Recognition of a ChsH2 OB-fold domain by a minibinder

A surface that mixes exposed strand backbone, nonpolar side chains and charged groups poses a problem of compensation: a partner must cover the nonpolar parts while making up for the water it strips from the polar ones. The target here, a ChsH2 C-terminal OB-fold domain-containing protein from Actinomycetes, presents such a surface to a 67-residue minibinder. All structures and outcomes below are inferred from computation, not measured.

Target sequence: MTTTTECTDWLLDPGLVPDVAADPLAPLYEASARGELALPFCARCGIPLDLEQYVCDGCGSSESDWRVVEPTGVVHSATTMHRFEPGLVRTAEPYAILDVELFAGHRLIMTTLHPTARPPRIGDTVDVAFRQLGGVWIPAACITETYSNTTSSAEPTARTTAPIETEAHS

Starting binder: MKIFRFGSKVIFEYGNYSVVAEDGIVEIYNKEDEEYYVFEAQYNIRSKKDALSFLKVLIAAYEAPRR

Predicted structure:
């Protein structure tokens, strides 16, 4: 509720904003502005493609089809940056860079939606959310810890109708 | 991309980058800059896809403080 739904990025300098009009990833950013995660698939054989992949490594086609996918996955790898660089990041606190394996099969490299209490771990559930960097909506990872949630394992969909974040009768 | 394994050590190269990873300690070397950084990371590299996506994390981490 506090800054987690704030539309402005907490970490990256706004000068790092992509130039959407010239960027091959324009479909990603356009969908992000609608709150959707759109990712490329091979138009011929249907396998997921990396974001910068022009040629399908399954069948050799150069045609891609951008589709809205389920914005859920798991942390596949992570590194924690302890090096602060003024002008590139806006925080002195450690931050994570993640490789997220999405249910659809894609791998996304992301930073988190907001600071995390602990470093993300392999297997943590990720819901992809969106925030602005320099006026452009960009995907960010919202991480759900799998075994340290005392209010429940979930802000799951069932919990979205729960009144307060720390519902006592849980 | 070339992936070489020796014991608990994983070594791979792609483009201008060379990576050595062992026991959660990862060294990435940029051949063009002739510089390297060492990171603590969690990874599980079972395939070329895993290695490539992890390399993208490391490149992002390497380049962030340099931009």
């Amino acid at each position: 509720m506090t800054t987690t739904t704030e539309c402005t990025d907490w970490l990256l300098d706004p000068g790092l904003v992509p130039d959407v009009a010239a960027d091959p990833l324009a479909p990603l950013y356009e969908a992000s502005a609608r709150g959707e995660l759109a990712l490329p698939f091979c138009a011929r054989c249907g396998i997921p493609l990396d974001l910068e992949q022009y040629v399908c490594d399954g069948c050799g086609s150069s045609e891609s089809d951008w589709r809205v996918v389920e914005p859920t996955g798991v942390v596949h790898s992570a590194t924690t940056m302890h090096r602060f660089e003024p002008g590139l990041v806006r925080t002195a606190e450690p931050y994570a860079i993640l490789d997220v394996e999405l249910f659809a099969g894609h791998r996304l490299i992301m930073t988190t939606l907001h600071p995390t209490a602990r470093p993300p771990r392999i297997g943590d559930t990720v819901d992809v959310a969106f925030r602005q960097l320099g006026g452009v909506w960009i995907p960010a990872a919202c991480i759900t810890e799998t075994y340290s949630n005392t209010t429940s394992s979930a802000e799951p969909t069932a919990r979205t109708t729960a009144p307060i974040e720390t519902e006592a009768h849980s | 991309m070339k992936i070489f394994r020796f014991g608990s050590k994983v070594i791979f190269e792609y483009g201008n980058y060379s990576v050595v990873a062992e026991d959660g300690i990862v060294e990435i070397y940029n051949k063009e800059d002739e510089e390297y950084y060492v990171f603590e990371a969690q990874y599980n590299i079972r395939s070329k896809k895993d290695a490539l996506s992890f390399l993208k994390v490391l490149i992002a981490a390497y380049e962030a403080p340099r931009r």

At the start, the binder's fifth strand runs along target Ala78 and Thr79, while its helix lies across target Ile97, Asp99, Arg107 and Ile109. Each variant is made from the best design so far, and its replacements are carried forward only if it improves on that design.

1. With binder Arg67 changed to His, the design is predicted to engage the target about as tightly as the starting one. This terminal arginine only grazes target Leu88, and the histidine cannot be placed reliably. There seems to be little interaction to lose, and Arg67 stays.

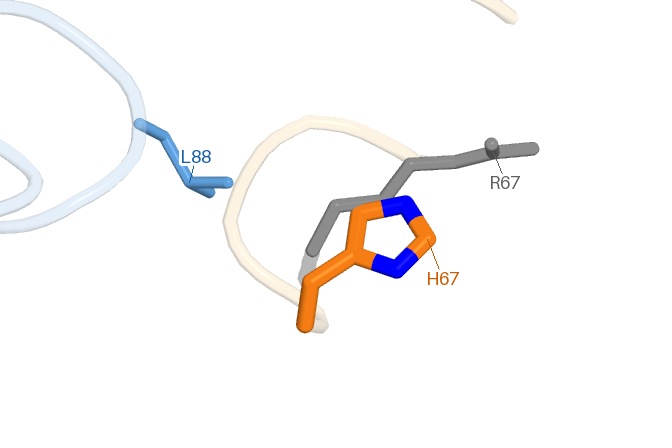
Arg67 to His near target Leu88, with the old side chain in gray, the new one in orange and the target in blue. Dashes in these pictures mark polar contacts in a single prediction; the text counts only contacts that most of the models share.

2. For the binder carrying Glu63 to Leu and Ala64 to Leu, the computed association is favored over the starting design. Neither residue at helix position 63 holds a steady contact. Ala64 only brushes target Leu88 and Tyr95, whereas Leu64, in a shifted pose, rests against target Leu12. Its longer nonpolar reach is the likely benefit, although the pair is not separated here. Both replacements are kept.

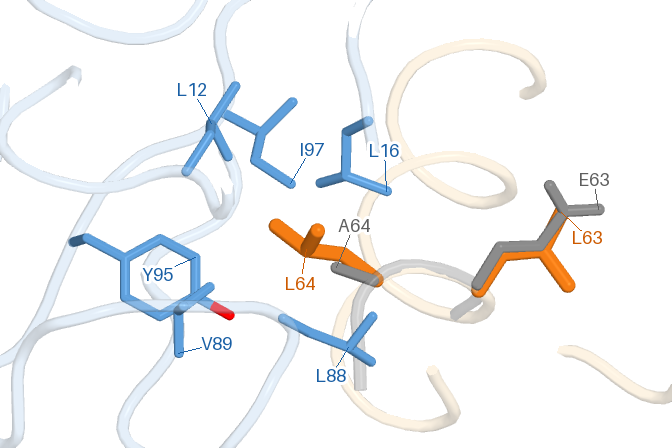
Glu63 to Leu and Ala64 to Leu, with the old binder laid onto the new pose beside target Leu12, Leu88 and Tyr95.

3. The affinity of the variant with Met1 to Leu and Gln42 to Lys is estimated to be lower than that of the best design so far. Position 1 has no lasting contact either way. In the fifth strand, Lys42 preserves the backbone pairing with target Ala78 and still touches target Ile122, but lacks glutamine's hydrogen bond to the Ile122 backbone. That missing bond may account for the decline.

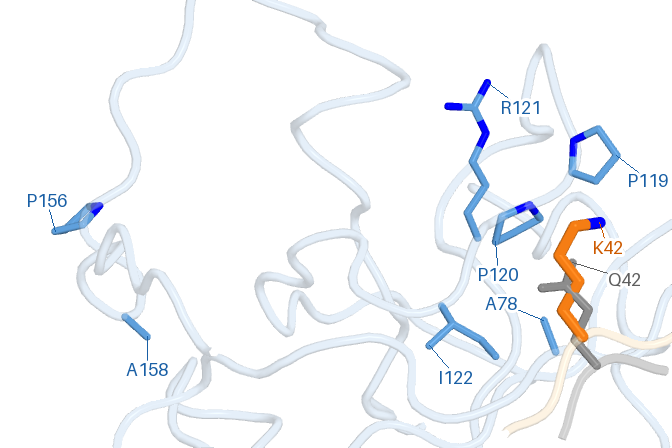
Gln42 to Lys beside target Ala78, Pro120 and Ile122.

4. Ala41 to Thr together with Arg66 to Lys gives a severely impaired binder, by prediction. Ala41, in the fifth strand, sits against target Thr79, while loop residue Arg66 skims target Leu88. Neither new residue can be located with confidence. A branched threonine might crowd the strand interface, but the cause remains open.

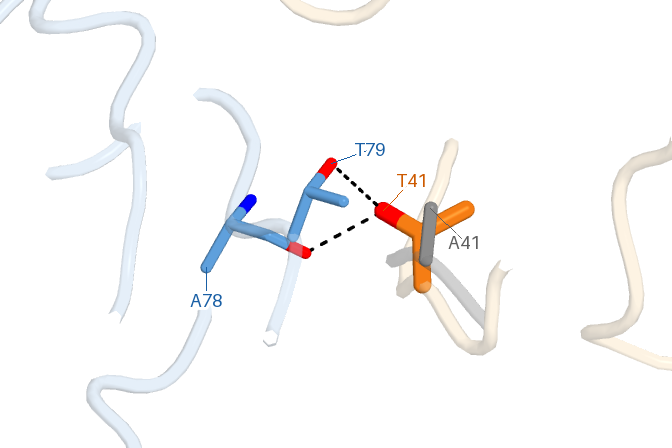
Ala41 to Thr beside target Ala78 and Thr79.

5. The binder bearing Arg5 to Val is expected to hold the target less tightly than the best design so far. Neither side chain makes a stable target contact from this first-strand position. Elsewhere, binder Lys56 gains a salt bridge to target Glu52, and binder Pro65 leaves target Arg83. These indirect changes do not clearly explain the loss.

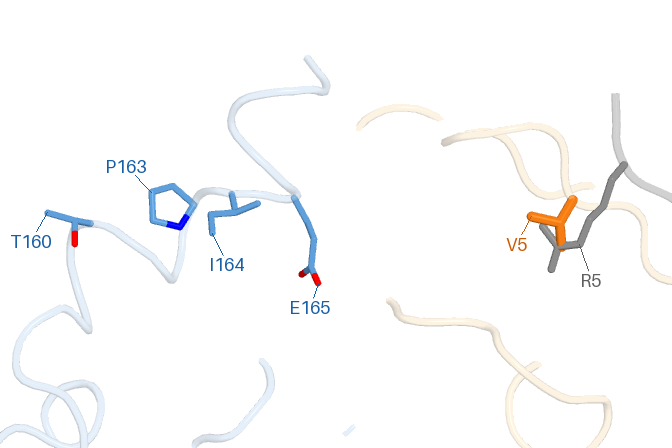
Arg5 to Val with target Thr160, Pro163 and Ile164.

6. With Lys49 to Arg, the modelled association is on par with the best design so far. Both residues donate a hydrogen bond from the helix to the backbone of target Gly105, and both put a positive charge near target Arg107. Arginine also leans on Arg107, to no evident advantage, so Lys49 remains.

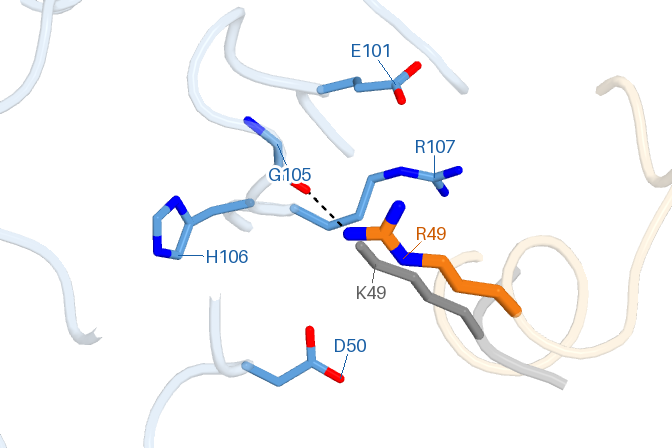
Lys49 to Arg beside target Gly105 and Arg107.

7. The variant with Ile3 to Val and Asn44 to Arg has a lower estimated affinity than the best design so far. First-strand position 3 forms no persistent contact in either version. Loop residue Asn44 lightly touches target His76 and Ile122, and Arg44 makes a backbone hydrogen bond to His76. The contacts offer no reason for the decline.

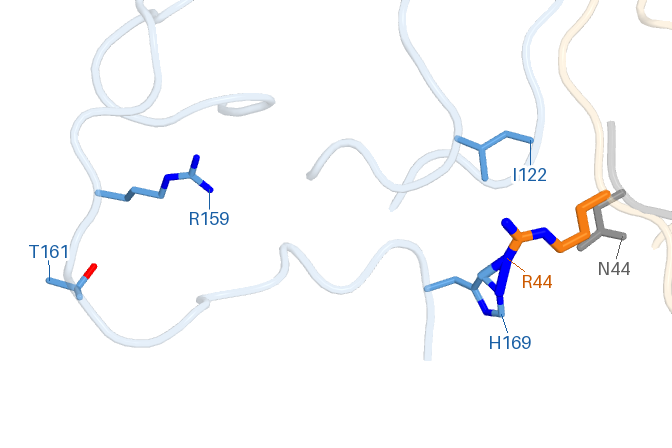
Asn44 to Arg with target Ile122, Arg159 and Thr161.

8. For Val57 to Leu, the predicted verdict is a greatly improved binder. From the middle of the helix, valine meets target Ile97, Asp99 and Ile109. Leucine reaches across two target strands, touching Ser77, Ala78 and Thr79 as well as Ile97, Leu98 and Asp99. The backbone of binder Glu40 gains a hydrogen bond to target Thr79, although binder Phe39, Ala60 and Pro65 lose contacts. The longer side chain probably fills space that valine leaves open, and Leu57 is kept.

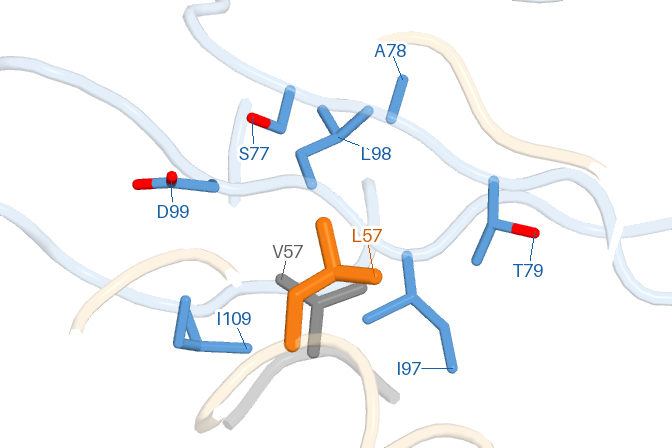
Val57 to Leu among target Ser77, Thr79, Ile97 and Asp99.

9. The binder bearing Leu57 to Glu is predicted to engage the target less tightly than the best design so far. In a shifted pose, glutamate covers much of leucine's site and hydrogen-bonds to target Ser77, Thr79 and the backbone of Ala78 and Thr79. However, it brings a negative charge close to target Asp99. Repulsion and the cost of dehydrating a carboxylate plausibly outweigh the new bonds.

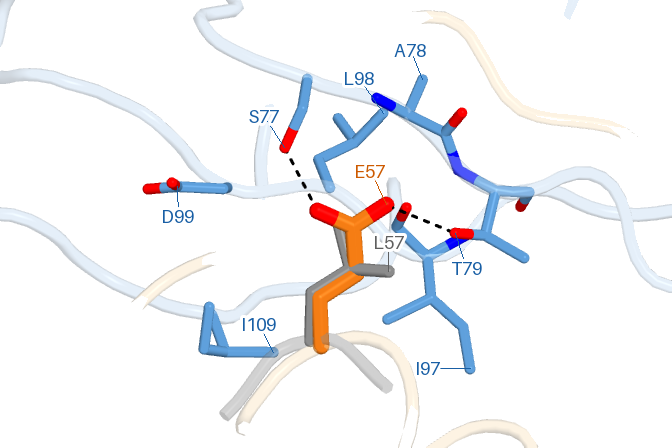
Leu57 to Glu among target Ser77, Ala78, Thr79 and Asp99.

10. With Gln42 to Arg and Leu57 to Met, the computed association is disfavored relative to the best design so far. Arg42 gains contact with target Arg121 but, like lysine earlier, gives up the hydrogen bond to the backbone of target Ile122. Met57 retains leucine's neighbors and adds target Ile109. Either the lost bond or the cost of ordering a flexible methionine could be responsible.

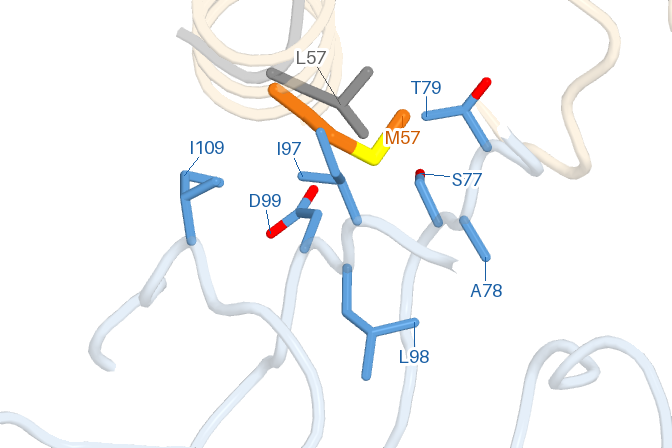
Leu57 to Met among target Thr79, Ile97 and Ile109.

11. The affinity of the variant with Leu58 to Ala and Pro65 to Gly is estimated to be higher than that of the best design so far. Helix position 58 has no steady target partner, and Gly65 only grazes target Met81 and Arg83, where proline lay against Met81 and Glu85. The binder resettles, however, bringing its Tyr37, Phe39 and Ala60 against target Met81, Thr79 and Ile97, respectively. The smaller residues may permit this seating, and both are kept.

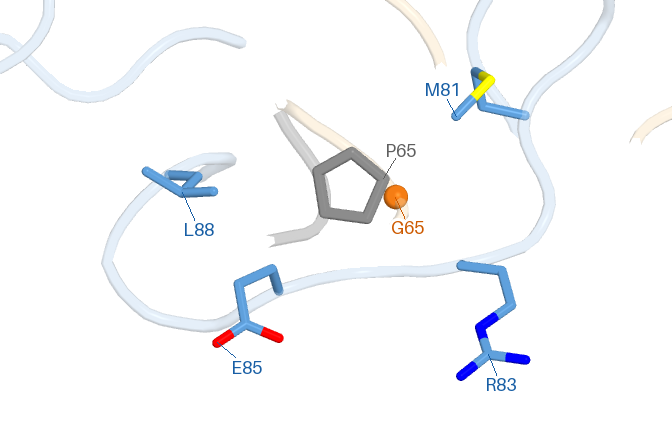
Pro65 to Gly near target Met81, Arg83 and Glu85.

12. Changing binder Asp50 to Arg and Leu57 to Gln is predicted to impair binding severely. The aspartate makes a hydrogen bond to target His76 and a salt bridge to target Arg107, while leucine spans the target strands. Neither new residue has a dependable modelled position. Charge reversal beside Arg107 and burial of a polar amide are both plausible penalties, but their shares are unknown.

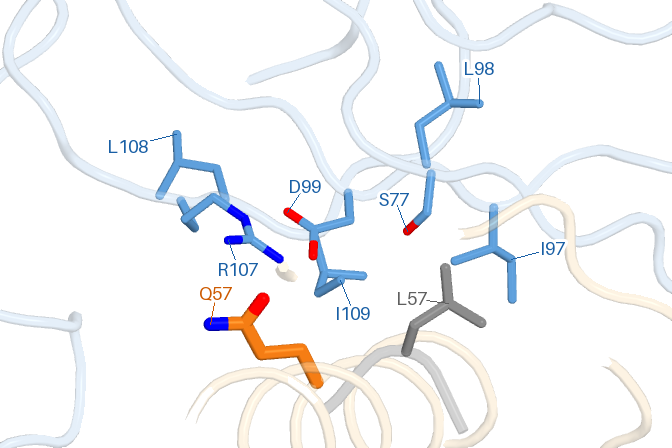
Leu57 to Gln with target Ser77, Ile97, Asp99 and Ile109.

13. The binder bearing Leu52 to Arg and Ser53 to Phe is expected to engage the target more tightly than the best design so far. On the helix, Arg52 turns a glancing contact with target Asp50 into a salt bridge. Phe53 gives up serine's hydrogen bonds to target Asp99 and Arg107 and lies against target Asp50, Arg107 and Ile109 as the pose shifts. The charge pair and broader coverage together appear to repay the lost bonds, and both replacements are kept.

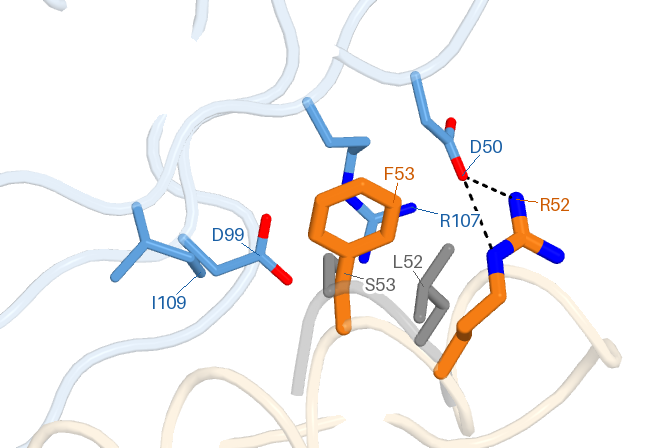
Leu52 to Arg and Ser53 to Phe beside target Asp50, Asp99, Arg107 and Ile109.

14. For the binder carrying Arg5 to Leu and Arg46 to Lys, the modelled association is disfavored relative to the best design so far. Arg5 by now lies along the target's C-terminal tail, hydrogen-bonding to Thr160 and the Ala162 backbone and touching Pro163 and Ile164. Leucine retains only the Pro163 contact. Loop position 46 has no stable partner either way, so the lost tail interactions are the likelier cause.

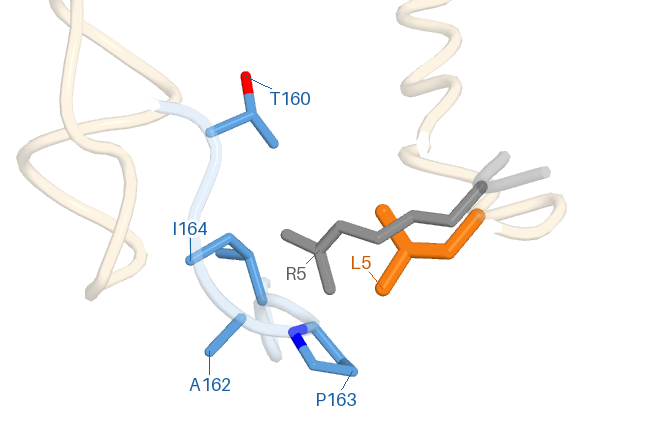
Arg5 to Leu beside target Thr160, Ala162, Pro163 and Ile164.

15. With Lys2 to Arg and Phe4 to Ile, both in the first strand, the estimated affinity is close to that of the best design so far. Position 2 loses its contact with target Ala168, and position 4 has no steady contact to lose. The pose shifts and binder Tyr37 meets target Arg83, perhaps in compensation. Neither replacement is kept.

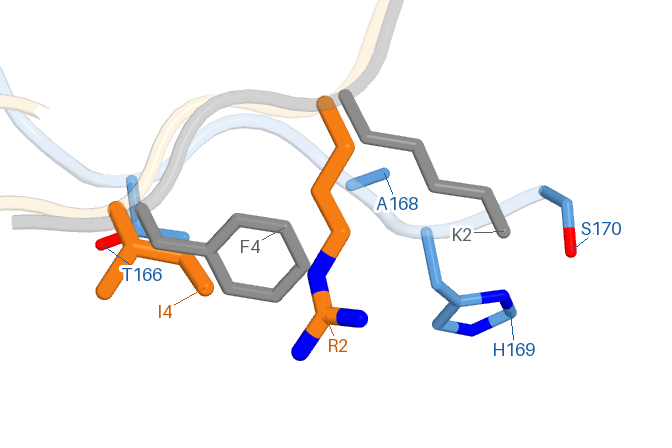
Lys2 to Arg and Phe4 to Ile with target Thr166, Ala168 and His169.

16. For Phe53 to Val with Leu64 to Ser, the predicted verdict is an impaired binder. Val53 still meets target Arg107 and Ile109, but trades target Asp50 for Asp99. Leu64 nestles against target Leu12, Val89 and Ile97, with a backbone hydrogen bond to target Arg83, whereas serine makes only faint contacts in a shifted pose. Reduced nonpolar burial at one or both helix positions probably explains the result.

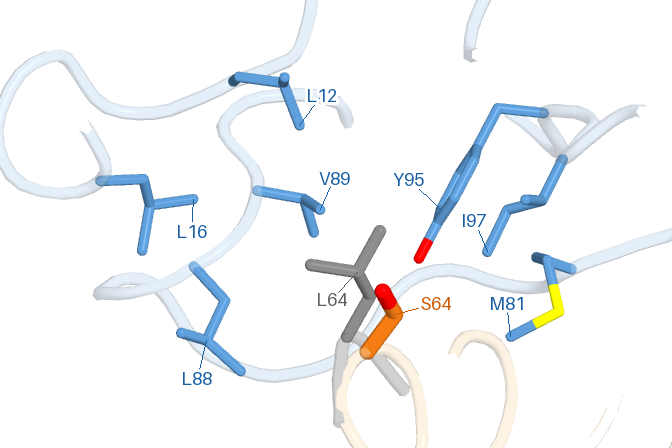
Leu64 to Ser among target Leu12, Val89, Tyr95 and Ile97.

The best design overall is variant 13, which has a confidently modelled interface and is predicted to bind far better than the starting design. It carries Leu52 to Arg, Ser53 to Phe, Val57 to Leu, Leu58 to Ala, Glu63 to Leu, Ala64 to Leu and Pro65 to Gly.

Final binder: MKIFRFGSKVIFEYGNYSVVAEDGIVEIYNKEDEEYYVFEAQYNIRSKKDARFFLKLAIAAYLLGRR

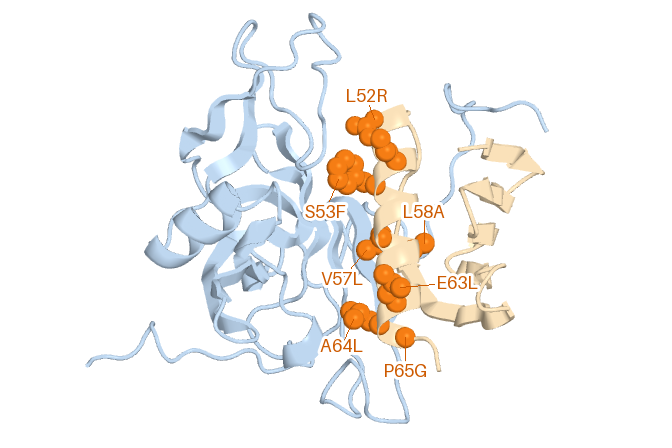
The final complex, with the target in pale blue, the binder in pale orange and the side chains that differ from the start as orange spheres.

The predictions favor a binder helix with a well-filled nonpolar face. The clearest case is leucine at 57, bridging the target strands around Thr79 and Ile97. Paired replacements also support leucine at 64 near target Leu12, phenylalanine at 53 over target Arg107 and Ile109, and small residues at 58 and 65. Complementary charges border this face, with binder Asp50 meeting target Arg107 and binder Arg52 meeting target Asp50.

Beside the helix, the favored design pairs the backbone of its residues 40 and 42 with target Thr80 and Ala78, and keeps Gln42 and Arg5 for hydrogen bonds to target Ile122 and the target's tail. Single replacements argue against an acid at binder position 57 or valine at 5. Paired ones suggest, less certainly, avoiding a basic residue at 42 or 50, threonine at 41, glutamine at 57, and smaller side chains at 53 and 64.